The target was a DsrE/DsrF-like family protein from Alphaproteobacteria. Its site, approached here by an antibody Fv, was mostly helical, with contributions from loops and a strand.

Target sequence: MMKIFSSLALVMGLMLSSVSSYAAEAASKTFVVITSESVETQGMALVLSLQALKNGSDVRILLCDHGGDIAKKDYQATPLQPLNATPQQLLKKAMSNGAKADVCALYLPNRGLGMDALIEGVSNAKPPQIGTYMADPSVRYFTF

Starting Fv: VH: EVQLVQSGAEVKKPGASVKVSCKASGYTLTDYDMYWVRQAPGQGLEWIGEIEVLGIKLNFNEKFKSRATLTVDTSTSTAYLELSSLRSEDTAVYYCARGWNFDYWGQGTLVTVSS VL: DIQMTQSPSSLSASVGDRVTITCKASQNVNILLAWFQQKPGKAPKGLIRSASKLESGVPSRFSGSGSGTDFTLTISSLQPEDFATYYCQQNNLPPWTFGQGTKVEIK

Predicted structure:
Amino acid sequence: MMKIFSSLALVMGLMLSSVSSYAAEAASKTFVVITSESVETQGMALVLSLQALKNGSDVRILLCDHGGDIAKKDYQATPLQPLNATPQQLLKKAMSNGAKADVCALYLPNRGLGMDALIEGVSNAKPPQIGTYMADPSVRYFTF
Amino acid sequence: EVQLVQSGAEVKKPGASVKVSCKASGYTLTDYDMYWVRQAPGQGLEWIGEIEVLGIKLNFNEKFKSRATLTVDTSTSTAYLELSSLRSEDTAVYYCARGWNFDYWGQGTLVTVSS
Amino acid sequence: DIQMTQSPSSLSASVGDRVTITCKASQNVNILLAWFQQKPGKAPKGLIRSASKLESGVPSRFSGSGSGTDFTLTISSLQPEDFATYYCQQNNLPPWTFGQGTKVEIK
Repeated sequence: MMKIFSSLALVMGLMLSSVSSYAAEAASKTFVVITSESVETQGMALVLSLQALKNGSDVRILLCDHGGDIAKKDYQATPLQPLNATPQQLLKKAMSNGAKADVCALYLPNRGLGMDALIEGVSNAKPPQIGTYMADPSVRYFTF
Repeated sequence: EVQLVQSGAEVKKPGASVKVSCKASGYTLTDYDMYWVRQAPGQGLEWIGEIEVLGIKLNFNEKFKSRATLTVDTSTSTAYLELSSLRSEDTAVYYCARGWNFDYWGQGTLVTVSS
Repeated sequence: DIQMTQSPSSLSASVGDRVTITCKASQNVNILLAWFQQKPGKAPKGLIRSASKLESGVPSRFSGSGSGTDFTLTISSLQPEDFATYYCQQNNLPPWTFGQGTKVEIK
């Protein structure tokens, strides 16, 4: 009888150790794709991005189609309530707090624009790098 | 270089108010919230509140909500904590700190409340 | 309010020792746990955010682990400059509460 109890305790000990190691490695990646022309939708996506940053996620923002407009130097929008901020102000705050922001590879060429049309800190996405990122099962994918 | 420079030490009587300043430099002020934390002598740290500089939104620890005022002057890049109705237990070093990660701190301002 | 309890309150250690400090939350804070170092007469300095992410410029001998309610700060090989008081802090639910501190002293 005593030998059987010793074997069970050993198995339970190993299982607990494994769980502890797994929990220590948890880090989330949040991928936010913004395509909408809606100022409220653009703002919502960026408010959620800021909350994800606050929660310790690695945040990557991809601005496609009308979402790319958020990154243009000449972007204008009525500030959103109650935060009293435009989507571009929220994007700048997100980037300052560690978010990586790119415009889609299609954005600039289809508008006859160069990188000089974009606010500082925004890059031009490279499709192979985005594809590799999208294949990562640890990435949580959100589109707006 | 990010810096937060606070106003000098203050001595106050019970019932008075104090206003501590925190001048920020080396970053875009609207990109970060400003936090206020205090530390009584020989004690731990206590969060007072924060101002979300973008949009000017205030969040308070309920303990201080009725007595604390947080403001920011973007033209001078200076944040302020005002604490009213001071008591002896408000004697502490008051810190400003940048952002929800508290990544940069002011040097601290000693406020002494004694009769 | 979420109470944060650190253990031990103080410890004595020698240079080169492995030091472990624990922090327990009275309720789940997910990974929303930070660690700070404070030397006498100075402001706190951030070490770790989100339970395990080292702040910029923090030596790799510092590490953090845990989630939920149980967290640890580890210094793998204590250096002379590491003698300080260490605080944990949760930022899951306001008020943002700190542990009572752990003083690490030279033996």

Structures and binding outcomes alike came from computation, and nothing was measured. Antibody residues carry the prefix H: (heavy) or L: (light) and are numbered sequentially along each chain; target residues have no prefix.

In the starting model, H:Asp31 lay against Lys93 and hydrogen-bonded to Ser96 and, through its backbone, Asn97. H:Tyr32, H:Asp33, H:Leu54, H:Trp100 and L:Leu32 also met the target, while L:Lys53 formed a salt bridge with Asp58 and a hydrogen bond to the Gly56 backbone. Each mutant was made from, and compared with, the best design so far, called the incumbent.

H:L54F, in CDR-H2, was predicted to be severely damaging. The leucine had rested against Ala85 and Gln89, where a loop meets a helix, whereas the mutant could not be placed reliably on the target. The rigid aromatic ring may have been too bulky there.

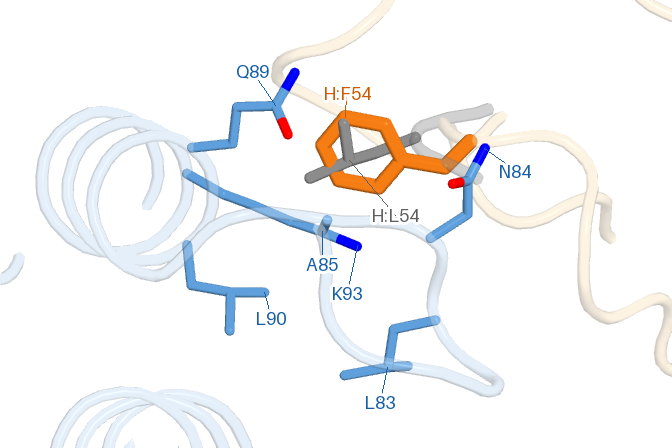
H:L54F near Ala85 and Gln89, with the old side chain gray, the new one orange and target residues blue. Only one of the repeated predictions is pictured each time, with dashes for its possible hydrogen bonds; the discussion ignores those that don't recur across predictions.

With H:W100D, in CDR-H3, predicted affinity fell sharply. Tryptophan had covered Leu53, Lys54 and Asn97, and no dependable binding mode emerged without it. A small carboxylate, costly to bury, presumably could not replace the broad indole surface, even with a lysine nearby.

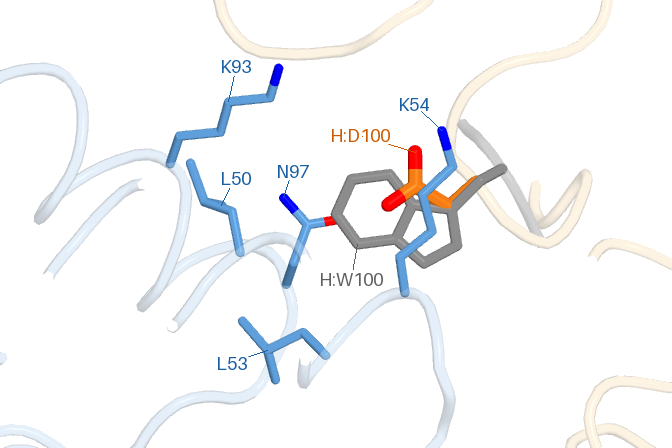
H:W100D superimposed on the incumbent's pose, beside Leu53, Lys54 and Asn97.

The CDR-H2 mutation H:G55L was predicted to destabilize the complex. Glycine had only grazed Leu83 and Asn84, while leucine settled against Leu83. That added hydrophobic contact did not explain the loss; perhaps the loop relied on the backbone freedom of glycine.

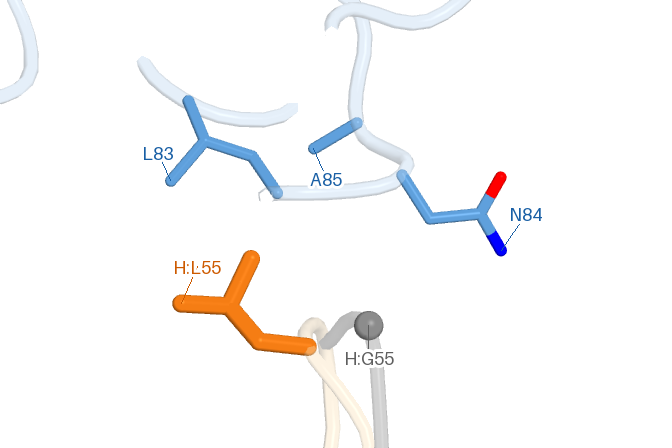
H:G55L beside Leu83, Asn84 and Ala85.

L:S52Y, in CDR-L2, was predicted to be tolerated. Serine had made no lasting contact and tyrosine merely brushed Ala26, probably burying too little surface to matter. The mutation was not kept.

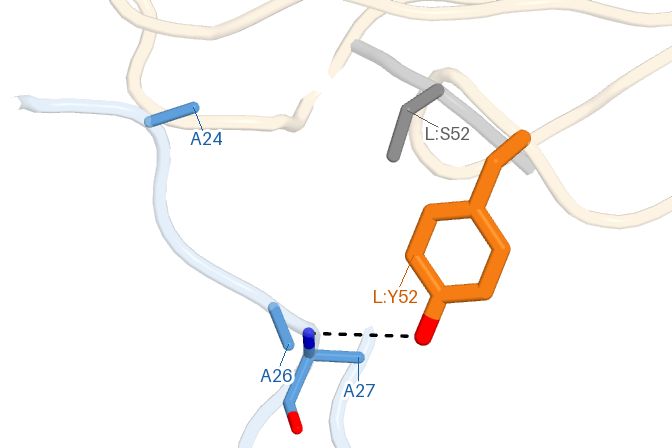
L:S52Y with Ala24, Ala26 and Ala27.

For L:L32F, in CDR-L1, predicted affinity fell. Both side chains lay against Asn55, so the contacts offered no clear cause, although a flat ring may have fitted less comfortably than a branched aliphatic chain.

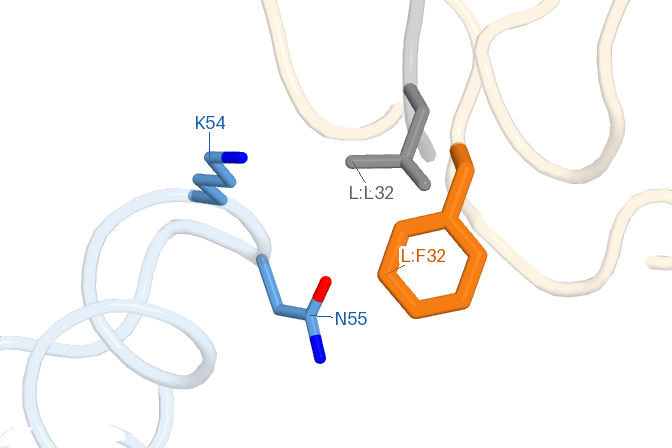
L:L32F next to Lys54 and Asn55.

H:Y35M, in CDR-H1, left predicted affinity essentially unchanged. The tyrosine's faint contact with Lys54 disappeared, and methionine found no steady partner. Elsewhere, H:Trp100 gained contact with Leu50 while H:Tyr32 lost its packing against Asn97, changes that may have offset each other. The incumbent stayed.

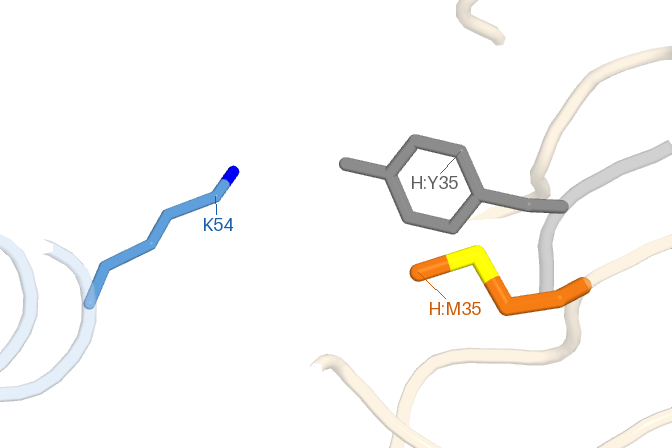
H:Y35M and the target's Lys54.

The CDR-H1 mutation H:D33S was predicted to destabilize the complex greatly. Aspartate had formed a salt bridge with Lys93, and with serine the antibody's placement became uncertain. A short, neutral hydroxyl was apparently no substitute for a carboxylate opposite this lysine.

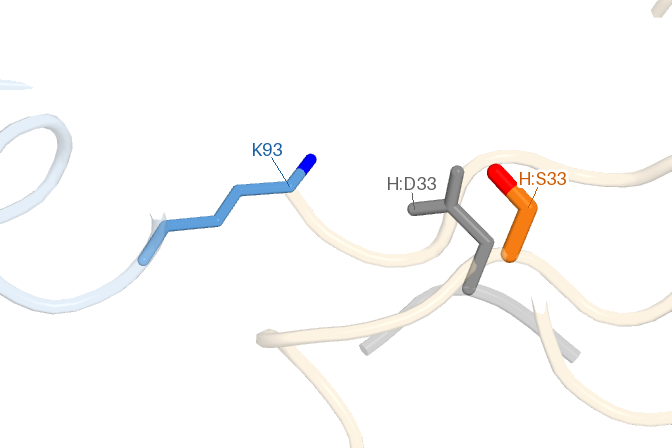
H:D33S shown with Lys93.

L:L32G was predicted to be highly damaging. It removed the side chain that had leaned on Asn55, and the model no longer settled on a convincing complex. Together with the milder loss for phenylalanine, this suggested that the space needed filling, preferably with leucine's shape.

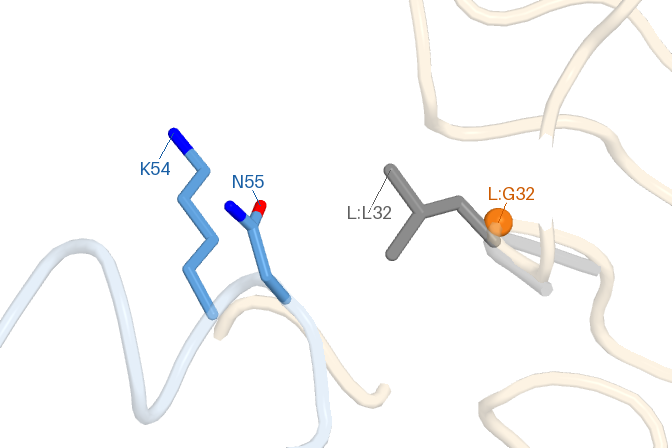
L:L32G overlaid on the incumbent's pose, near Lys54 and Asn55.

On introducing H:D33G, predicted affinity fell steeply. Glycine could not pair with Lys93, and again no trustworthy arrangement was found. Extra flexibility might have contributed, but the similar result with serine pointed to the missing charge as the common cause.

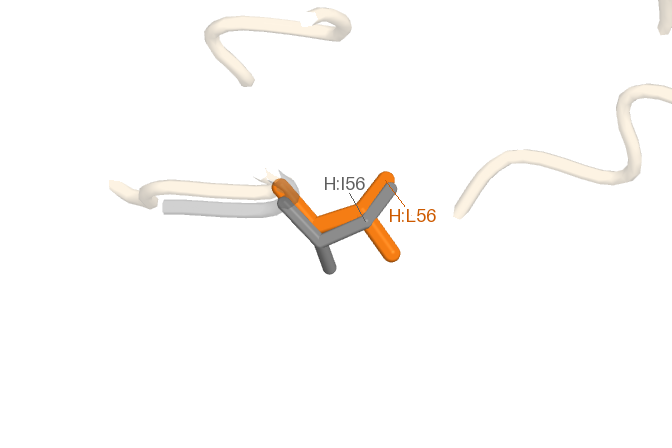
H:D33G mapped onto the incumbent's pose, with Lys93.

H:I56L, in CDR-H2, was predicted to be neutral. Neither isomer touched the target consistently, so moving the side chain's branch point probably altered little at the interface. Isoleucine was retained.

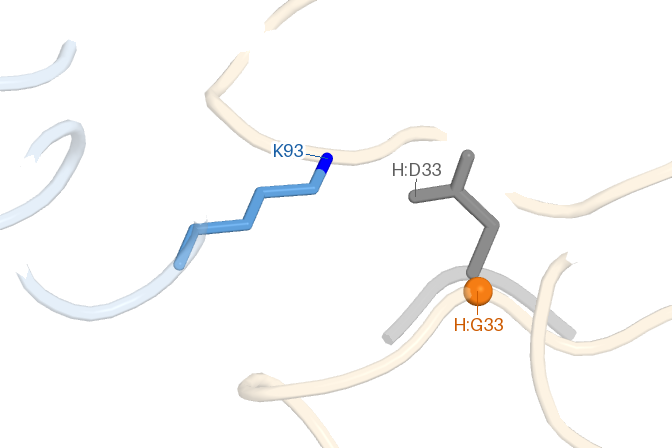
H:I56L, with no target residue near enough to draw.

The mutation H:L54I was predicted to be damaging. Isoleucine preserved the contacts with Ala85 and Gln89 and also reached Lys93, while H:Gly55 gained a main-chain hydrogen bond with the Leu83 backbone. These gains did not account for the outcome. Branching at the β-carbon may have strained the loop, so that more contacts did not amount to a better fit.

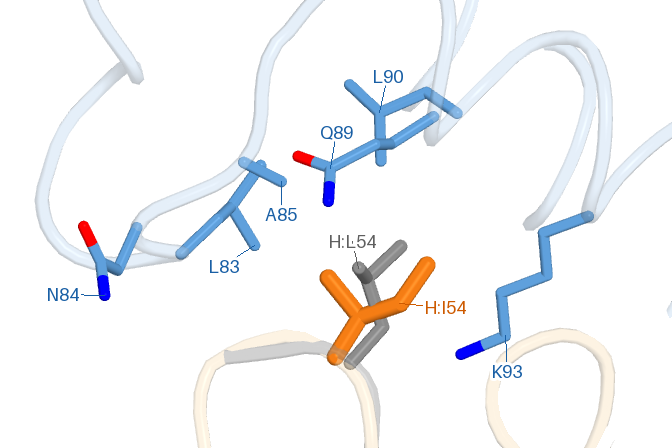
H:L54I among Leu83, Ala85, Gln89 and Lys93.

H:L54N was predicted to destabilize the complex severely. Leucine's packing against Ala85 and Gln89 gave way to a poorly defined binding mode. Asparagine is close to leucine in size but polar, which suggested that hydrophobic character mattered as well as shape.

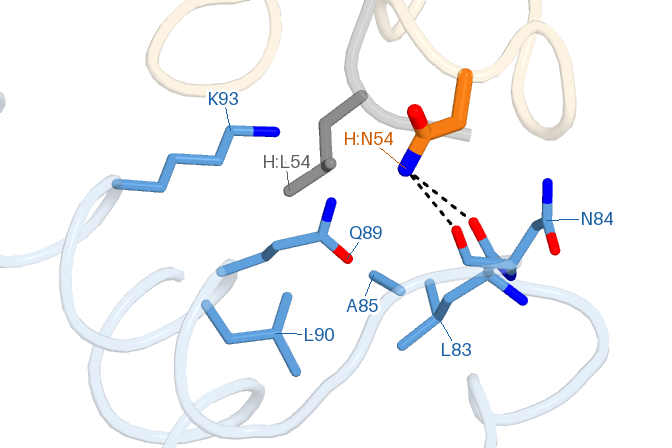
H:L54N near Ala85, Gln89 and Leu90.

With H:L54T, predicted affinity fell by a wide margin. The mutant had no reliable position on the target, and threonine, being shorter, polar and β-branched, was probably ill suited to spanning Ala85 and Gln89. The starting design remained the incumbent.

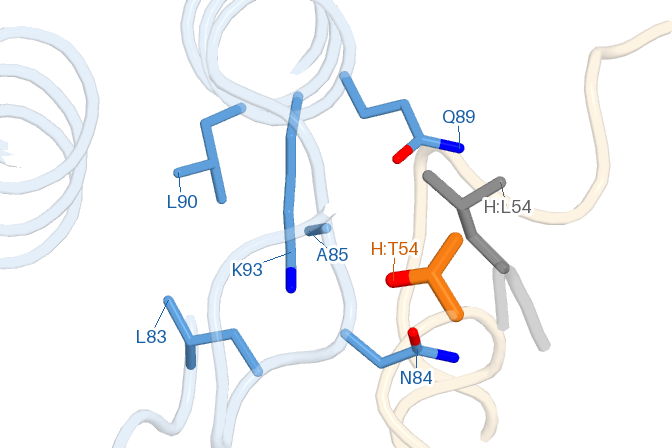
H:L54T alongside Ala85, Gln89 and Lys93.

L:N30R, in CDR-L1, was predicted to be advantageous. Asparagine had lacked a steady partner, whereas arginine hydrogen-bonded to Asn55, the residue already touched by L:Leu32. Its length likely brought a donor group within reach of the target's amide. This mutant became the incumbent.

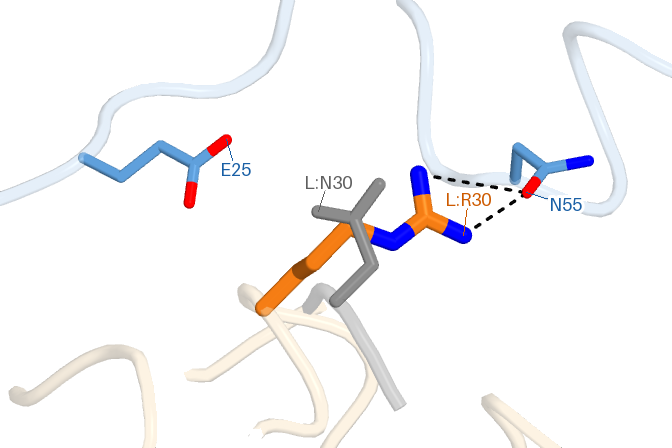
L:N30R with Glu25 and Asn55.

On that background, L:S50V in CDR-L2 was predicted to be tolerated, without clear benefit. Valine turned a glancing contact with Gly56 into firmer packing, and H:Leu54 picked up Lys93. The extra burial may have been too modest to count, and the mutation was not carried forward.

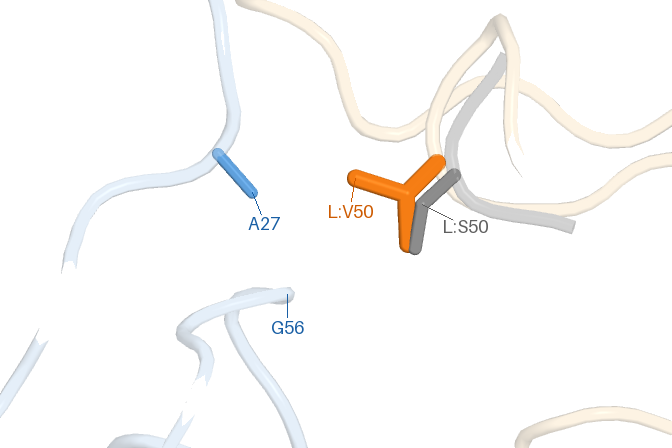
L:S50V beside Ala27 and Gly56.

H:Y32F, in CDR-H1, was predicted to stabilize the complex. Phenylalanine kept the ring against Ser96 and Asn97 but gave up tyrosine's hydrogen bond to the Ser96 backbone. The contacts alone did not explain the gain; possibly that bond had not repaid the cost of stripping water from the hydroxyl. The mutation was kept.

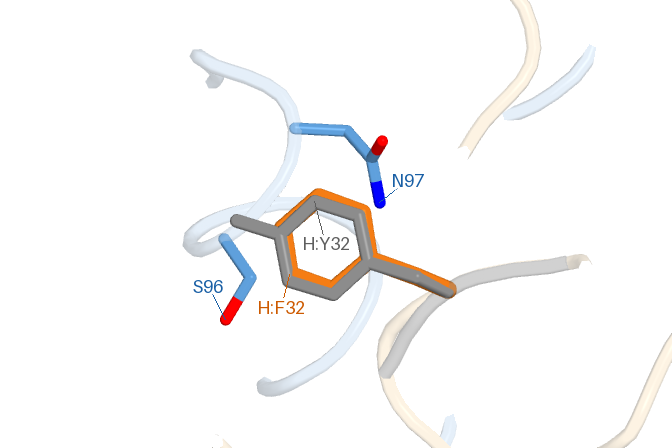
H:Y32F next to Ser96 and Asn97.

The best design overall thus combined L:N30R and H:Y32F. Its predicted affinity was far above that of the start, and its interface was modelled with confidence. In that model, L:Ile31 also rested on Glu25 and Ala27, and the framework residue L:Ser67 on Glu25, while L:Lys53 retained its salt bridge but not its bond to Gly56.

Final Fv: VH: EVQLVQSGAEVKKPGASVKVSCKASGYTLTDFDMYWVRQAPGQGLEWIGEIEVLGIKLNFNEKFKSRATLTVDTSTSTAYLELSSLRSEDTAVYYCARGWNFDYWGQGTLVTVSS VL: DIQMTQSPSSLSASVGDRVTITCKASQNVRILLAWFQQKPGKAPKGLIRSASKLESGVPSRFSGSGSGTDFTLTISSLQPEDFATYYCQQNNLPPWTFGQGTKVEIK

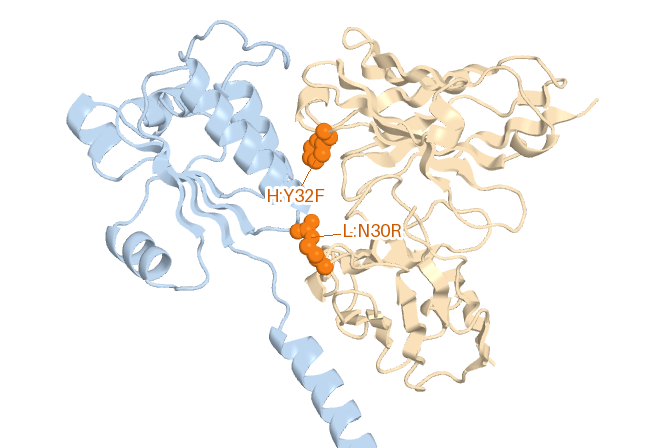
The whole final complex, with the target pale blue, the antibody pale orange and the side chains from L:N30R and H:Y32F as orange spheres.

Against this target, the predictions favored an interface carried by a carboxylate at H:33 opposite Lys93, a large aromatic at H:100 over Leu53, Lys54 and Asn97, and leucines at H:54, against Ala85 and Gln89, and at L:32, against Asn55. They further favored a long hydrogen-bond donor, arginine, at L:30 and a ring without a hydroxyl at H:32. H:Asp31 and L:Lys53 supplied polar contacts but were never varied. The changes to avoid were removing the H:33 charge, trading the H:100 indole for a small acid, shrinking or enlarging L:Leu32, putting bulk at H:Gly55, and replacing H:Leu54, even with its isomer. Extra packing at L:50 or a larger side chain at L:52 brought no predicted gain.